Side-chain replacements in a minibinder against a Saprospirales putative restriction endonuclease

The most distinctive residue of this site is an aspartate that sits on a target strand among largely hydrophobic neighbours. The target is a putative restriction endonuclease domain-containing protein from Saprospirales. The 81-residue minibinder lays a loop over that aspartate, covers part of a nearby helix, and pairs its fifth strand with a target strand.

Target sequence: MAEKQINLYSIAEYLEFEENSEVKNEYEAGRIMAMSGGTLNHGVIDNNINTELNNSLKKKGSNCIAVNGDVRIWIEKADSFVYPDGMIICGKIETYENDKNAVINPVLIVEVLSKSTGSYDRGDKFHKYCSLPSFKEYVLIDQNKPVIDVLFKEDSSYWKMATTIGLDKSIILNSINCEIQLSDIYQNTQGLNAPPFKLEL

Starting binder: GLEVILKGEVSEQFLLKILQSPLFIDPDVDRIDVERISDDDIFKLTIFYKNEDGNPENQKRMIYILKDEGDEIDILGKYGE

This is the structural model for those sequences.
């Protein structure tokens, strides 16, 4: 086996690297990992979901805010900085002491799924987010078909998952008490596959 | 394609919810095992991912403990490997 060289970085090195970087980078336990650029559908859906979240919060006079994918989360138990596609923070915004741009208390996290992030990485990320005490709701949006998972922390014991399929359906976000139409989330996307597909069992 | 192994009684509706969920399924999934582990509709879902090098010892997997609630699935436990 050839010798492998692995470069490990401190948090301080990551934060300096990130300040000067033209692209977003995630961090985990000394490793810095560049994020891929998104597709057109990814960008359209990001814009749509953040718009729907923000409008819903404003209509209700909520003490929560919606934040887009340019803000990172610090996950202490995972030794990680991550950039979700959207988040909701309620009440006082709390940040990592050494990074005012890293939030530690999101209530709801949105991910618009890409081919570069497989279901193993999604499950791993969900587990990491679960270590955040504030985290109550997780929204996974497929960018190629009208399918959305919403995971809601019922209480301290388990998460309920609802998979919603079809542009004529809506999702319920219990942490912020709002309903969003899939047709609004997927508006202006291109090449969307028609649900449902059949699987031969 | 995707290999599906069922142990015990697994309803078609529950299986389809698993297979349509972006949390559980994507093109990198090689096989799933769905095993009924109690009469209270509790199941063990094991997801096996395609190997980079073909070595079975390096095959990544994710394990979920699920309860079928009809319209929803309760995630009771989750383990990565």
């Amino acid at each position: 086996m050839a010798e492998k060289q692995i470069n490990l970085y401190s948090i301080a090195e990551y934060l300096e690297f990130e300040e000067n970087s033209e692209v977003k980078n995630e961090y985990e336990a000394g490793r810095i990992m560049a994020m891929s650029g998104g597709t057109l559908n990814h960008g359209v859906i990001d814009n749509n979901i953040n718009t729907e979240l923000n409008n819903s919060l404003k209509k209700k006079g909520s003490n929560c805010i919606a934040v887009n994918g340019d803000v990172r989360i610090w996950i202490e138990k995972a030794d990680s900085f991550v950039y979700p596609d959207g988040m909701i923070i309620c009440g006082k915004i709390e940040t990592y002491e050494n990074d005012k741009n890293a939030v530690i208390n999101p209530v709801l996290i949105v991910e618009v799924l890409s081919k570069s992030t497989g279901s193993y990485d999604r499950g791993d990320k969900f587990h990491k987010y679960c270590s955040l005490p504030s985290f109550k709701e997780y929204v996974l949006i497929d960018q190629n078909k009208p399918v959305i998972d919403v995971l809601f922390k019922e209480d301290s014991s388990y998460w309920k998952m609802a998979t919603t399929i079809g542009l004529d359906k809506s999702i319920i976000l219990n942490s912020i008490n709002c309903e969003i139409q899939l047709s609004d989330i997927y508006q202006n996307t291109q090449g969307l596959n028609a649900p449902p597909f059949k699987l031969e069992l | 394609g995707l290999e599906v192994i069922l142990k015990g009684e697994v309803s078609e509706q529950f299986l389809l919810k698993i297979l349509q969920s972006p949390l559980f399924i994507d093109p990198d999934v090689d096989r799933i095992d769905v095993e009924r582990i109690s009469d209270d509709d509790i199941f063990k879902l094991t997801i096996f991912y395609k190997n980079e090098d073909g070595n079975p010892e390096n095959q990544k997997r994710m394990i979920y403990i699920l309860k079928d609630e009809g319209d929803e699935i309760d995630i009771l436990g989750k383990y990565g490997e």

All structures and changes in binding described here are computed, not measured. Each variant is made from the baseline, meaning the best design so far, and compared with it.

1. The modelled interface after Asp26Ser is plausibly more stable. In the binder's loop, Asp26 rests against target Gly118 and Ser119, hydrogen bonds to the Ser119 backbone and forms a salt bridge with target Arg122. Serine keeps all of this except the salt bridge. Binder Asp28 now also reaches Gly118 and the Ser119 backbone, while binder Tyr49 loses its hydrogen bonds to the target. A smaller side chain may let the loop settle against the start of the target helix. Ser26 is carried forward.

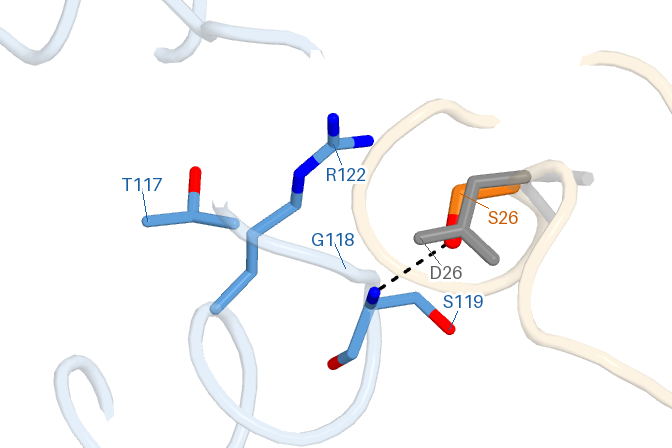
Asp26Ser beside target Thr117, Gly118, Ser119 and Arg122, with the old side chain gray, the new one orange and target residues blue. Here and below, any dashes link polar atoms that lie close in one sampled model; the description keeps to bonds found in a majority of the models.

2. Against the target, the Tyr49Val variant is predicted to perform better than the baseline. Tyr49, on the binder's third strand, touches target Ser119 and Tyr120, whereas valine touches only Tyr120. Binder Ser26 gains a backbone hydrogen bond to Ser119, and binder Met62 reaches target Asp124. With its hydrogen bonds already gone, the ring may have been mostly bulk, and valine is well suited to strands. Val49 joins the baseline.

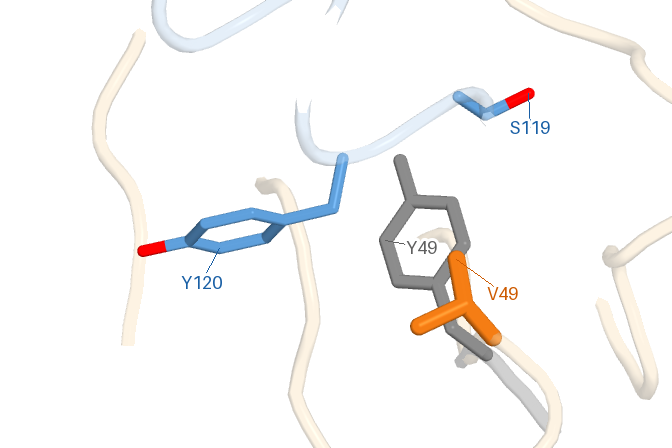
Tyr49Val with target Ser119 and Tyr120.

3. Variant Ile75Val behaves as a compromised binder in the predictions. Both residues, on the fifth strand, pair backbone to backbone with target Trp159, but valine is one carbon shorter and no longer reaches target Met161. Binder Leu23 also trades Met161 for target Leu151. Thinner hydrophobic packing beside the paired strands is a likely cause, and Ile75 stays.

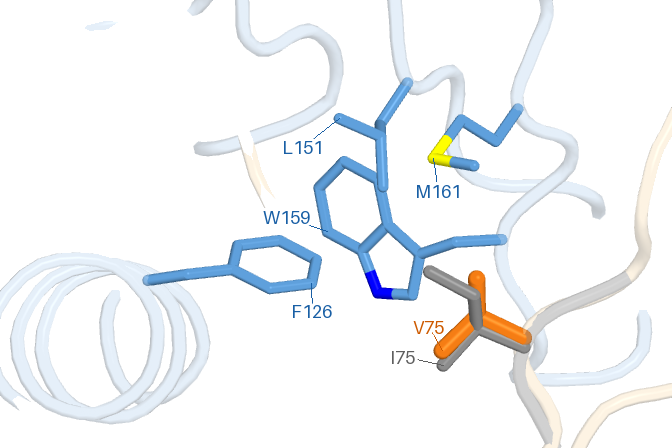
Ile75Val with target Phe126, Leu151, Trp159 and Met161.

4. The Lys60Arg replacement seems to do nothing to predicted binding. At this binder loop position, either side chain lies against target Tyr120. Both are long and positively charged, and arginine's guanidinium group finds no additional partner. The baseline keeps Lys60.

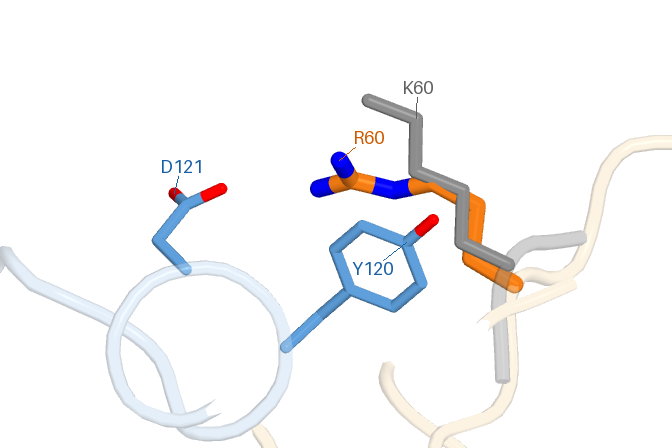
Lys60Arg with target Tyr120 and Asp121.

5. After Met62Tyr, the computed interface is plausibly as stable as before. Methionine on the binder's fourth strand covers Tyr120, Gly123 and Asp124 of the target helix. Tyrosine covers the same residues and adds a hydrogen bond to the Gly123 backbone, while binder Glu12 picks up target Leu199. The new bond may only repay the cost of taking a hydroxyl out of water. Met62 remains.

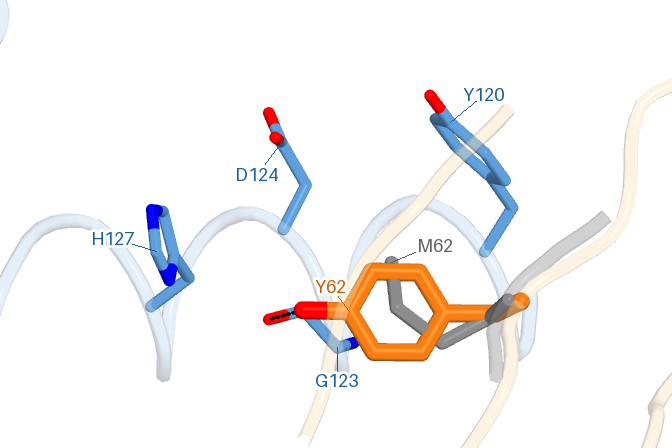
Met62Tyr with target Tyr120, Gly123, Asp124 and His127.

6. The Asp74Pro variant is expected to perform worse than the baseline. Asp74, on the fifth strand, leans on target Tyr158 and forms a salt bridge with target Lys160. Proline touches both but has no charge to offer. Farther away, binder Ser26 loses hydrogen bonds to target Ser119 and binder Met62 leaves target Asp124, though binder Pro27 gains target Lys115. The missing salt bridge and proline's poor fit in a strand could both contribute, so Asp74 is the better-supported residue and stays.

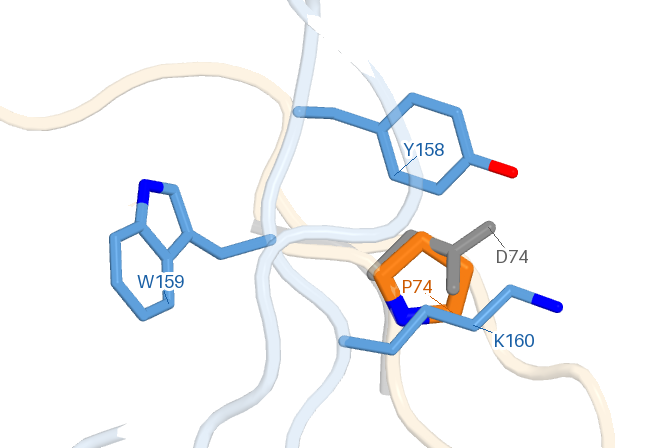
Asp74Pro with target Tyr158, Trp159 and Lys160.

7. Variant Asp28Leu is modelled as a severely compromised binder. Leucine in this loop still touches target Gly118, but it cannot reproduce the aspartate's hydrogen bond to the backbone of target Ser119. Binder Ser26 also stops packing against Ser119, and binder Met62 loses target Asp124. Backbone groups at the start of a helix generally need polar partners, which probably makes leucine a poor neighbour. Asp28 is retained.

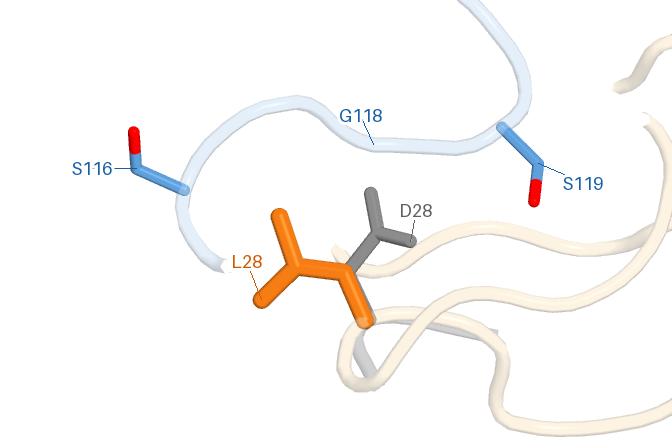
Asp28Leu with target Ser116, Gly118 and Ser119.

8. The Leu2Met replacement appears to leave computed binding unchanged. Neither residue, near the binder's amino terminus, makes lasting contact with the target. Elsewhere, target Leu199 exchanges binder Leu19 for binder Glu12, apparently an even trade. Leu2 stays.

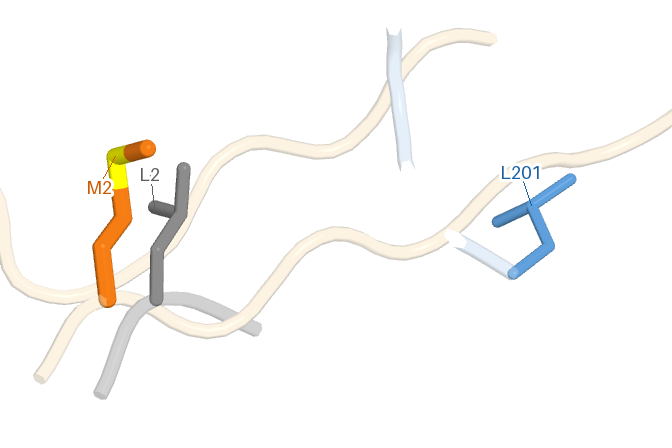
Leu2Met with target Leu201.

9. The predicted interface after Gly1Met is plausibly less stable. The binder's first residue has no persistent target contact as either glycine or methionine, so the contacts do not explain the loss. The baseline keeps Gly1.

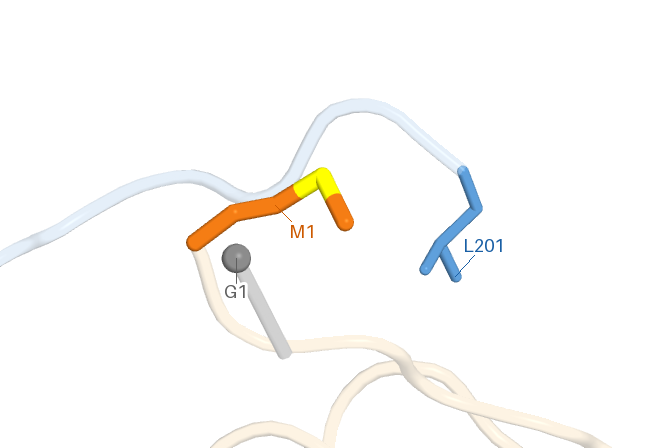
Gly1Met with target Leu201.

10. Against the target, the Pro22Asn variant is predicted to perform far worse than the baseline. This loop proline nestles against target Leu113, Val147 and Asp149, the aspartate of the site, while its backbone hydrogen bonds to target Arg122. Asparagine keeps Leu113 and Arg122, touches target Asp142, and meets Val147 and Asp149 through hydrogen bonds instead of packing. Binder Met62, Asp74 and Ile75 lose their packing against target Asp124, Tyr158 and Met161, respectively. The spread of these losses suggests that the rigid, nonpolar ring helps seat the whole binder. Pro22 remains.

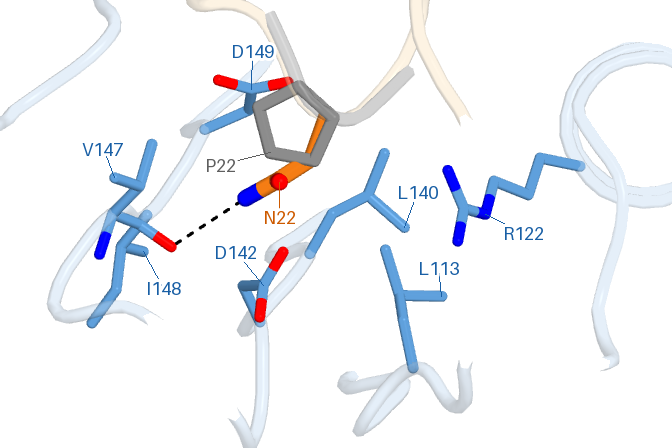
Pro22Asn with target Leu113, Arg122, Asp142, Val147 and Asp149.

11. Variant Ser21Phe behaves as a much weaker binder in the calculations. Ser21, in the same loop, hydrogen bonds to target Asp149. The phenylalanine variant cannot be placed reliably on the target, so its contacts are unknown. Presumably the ring both crowds the carboxylate and deprives it of a partner. Ser21 stays.

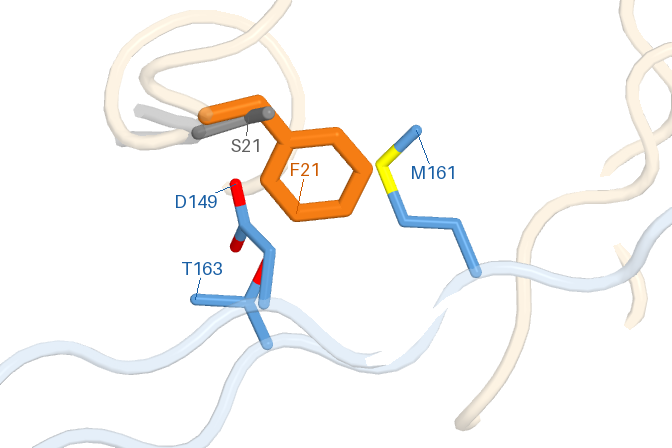
Ser21Phe with target Asp149, Met161 and Thr163.

12. The Asp28Ser replacement seems to make no difference to predicted affinity. Like aspartate, serine touches target Gly118 and hydrogen bonds to the backbone of target Ser119, although binder Leu19 lets go of target Leu199. Taken with the leucine variant, this suggests that the loop position needs the hydrogen bond more than the charge. Asp28 remains in the baseline.

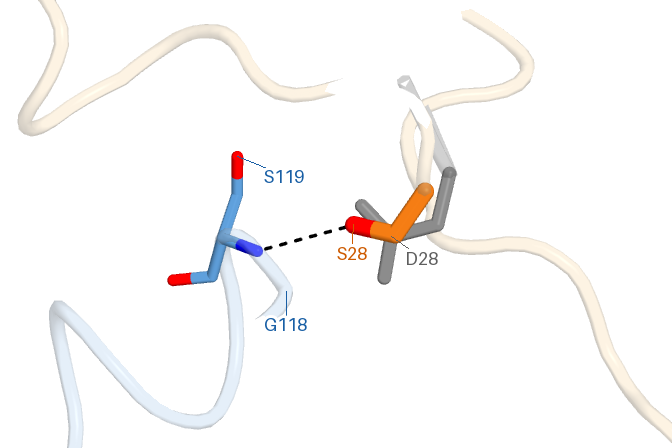
Asp28Ser with target Gly118 and Ser119.

13. With Ser21Asn, the modelled interface is plausibly far less stable. No trustworthy arrangement of the complex emerges, so the fate of the hydrogen bond to target Asp149 is unknown. Since a polar amide and an aromatic ring both fare badly, serine's small size and hydroxyl geometry probably matter. Ser21 is kept.

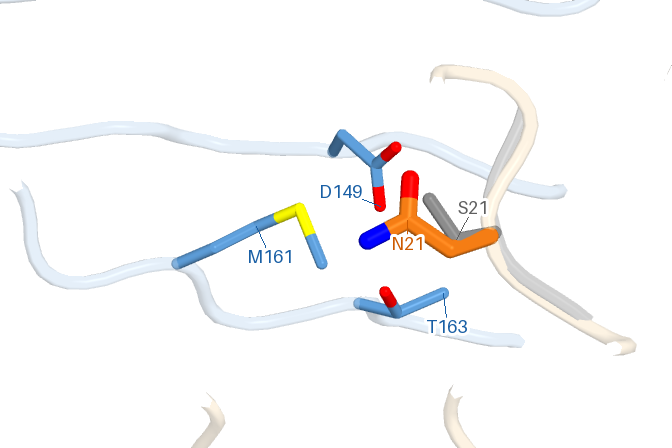
Ser21Asn, laid onto the earlier design's pose, with target Asp149, Met161 and Thr163.

14. The Lys78Met variant is computed to outperform the baseline. Lys78, on the fifth strand, lies against target Phe126, His127 and Cys130 without forming a salt bridge. Methionine keeps Phe126 and His127 and touches target Gly123 in place of Cys130. It offers similar reach without a charge, which likely suits this aromatic face of the helix. Met78 is carried forward.

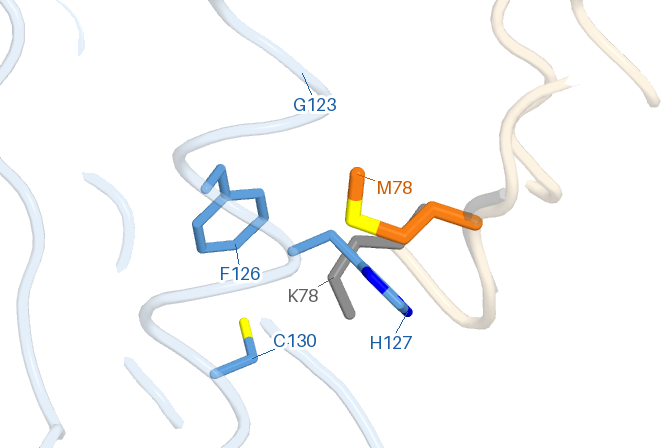
Lys78Met with target Gly123, Phe126, His127 and Cys130.

15. Variant Leu23Ile is predicted to bind about as well as the baseline. Leucine in the binder loop contacts target Arg122, Leu140 and Met161, whereas isoleucine contacts target Phe126 and Leu140. Both keep a backbone hydrogen bond to target Asp149. Binder Ile75 also loses Met161, as position 75 does in Ile75Val, but here the new Phe126 contact may compensate. Leu23 stays.

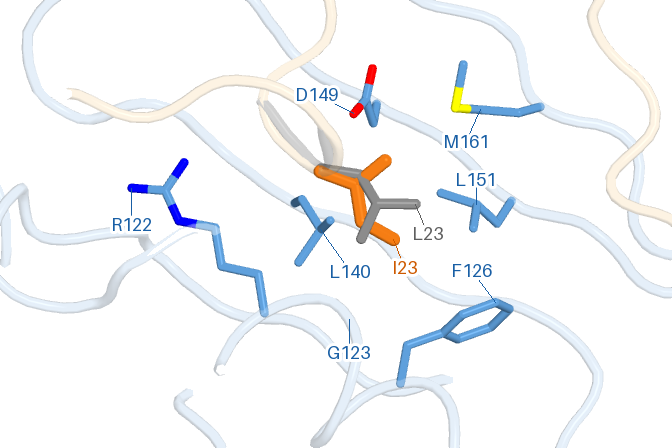
Leu23Ile with target Arg122, Phe126, Leu140, Asp149 and Met161.

The best design overall combines Asp26Ser, Tyr49Val and Lys78Met. It is predicted to bind far better than the start, and its interface is modelled with confidence.

Final binder: GLEVILKGEVSEQFLLKILQSPLFISPDVDRIDVERISDDDIFKLTIFVKNEDGNPENQKRMIYILKDEGDEIDILGMYGE

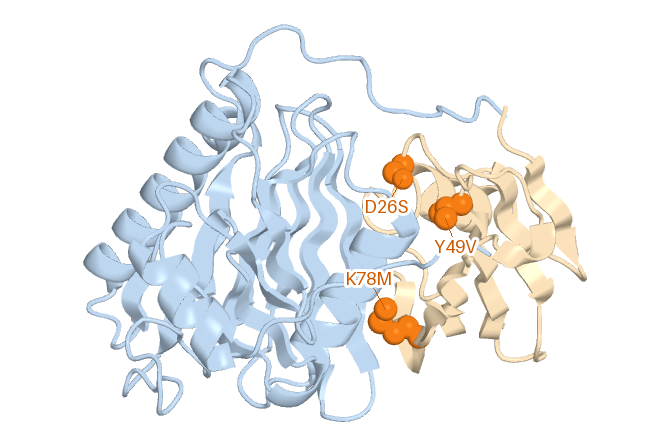
The whole final complex, with the target pale blue, the binder pale orange and side chains that differ from the start as orange spheres.

The predictions favor a binder whose loop fits closely around target Asp149, with a small hydroxyl at binder position 21, proline at 22, and leucine or isoleucine at 23. At the start of the target helix, they favor short polar side chains that can bond to the Ser119 backbone: serine at binder position 26, and aspartate or serine at 28. Along that helix, the binder does best with compact valine at 49 and uncharged methionine at 78, while 60 accepts lysine or arginine and 62 accepts methionine or tyrosine. On the pairing strand, the preference is for aspartate at 74, facing target Lys160, and the full length of isoleucine at 75.

The largest predicted penalties come from enlarging binder Ser21, putting asparagine in place of Pro22, and placing a nonpolar leucine at 28. Proline at 74, valine at 75 and, for no evident reason, methionine at 1 are also disfavored.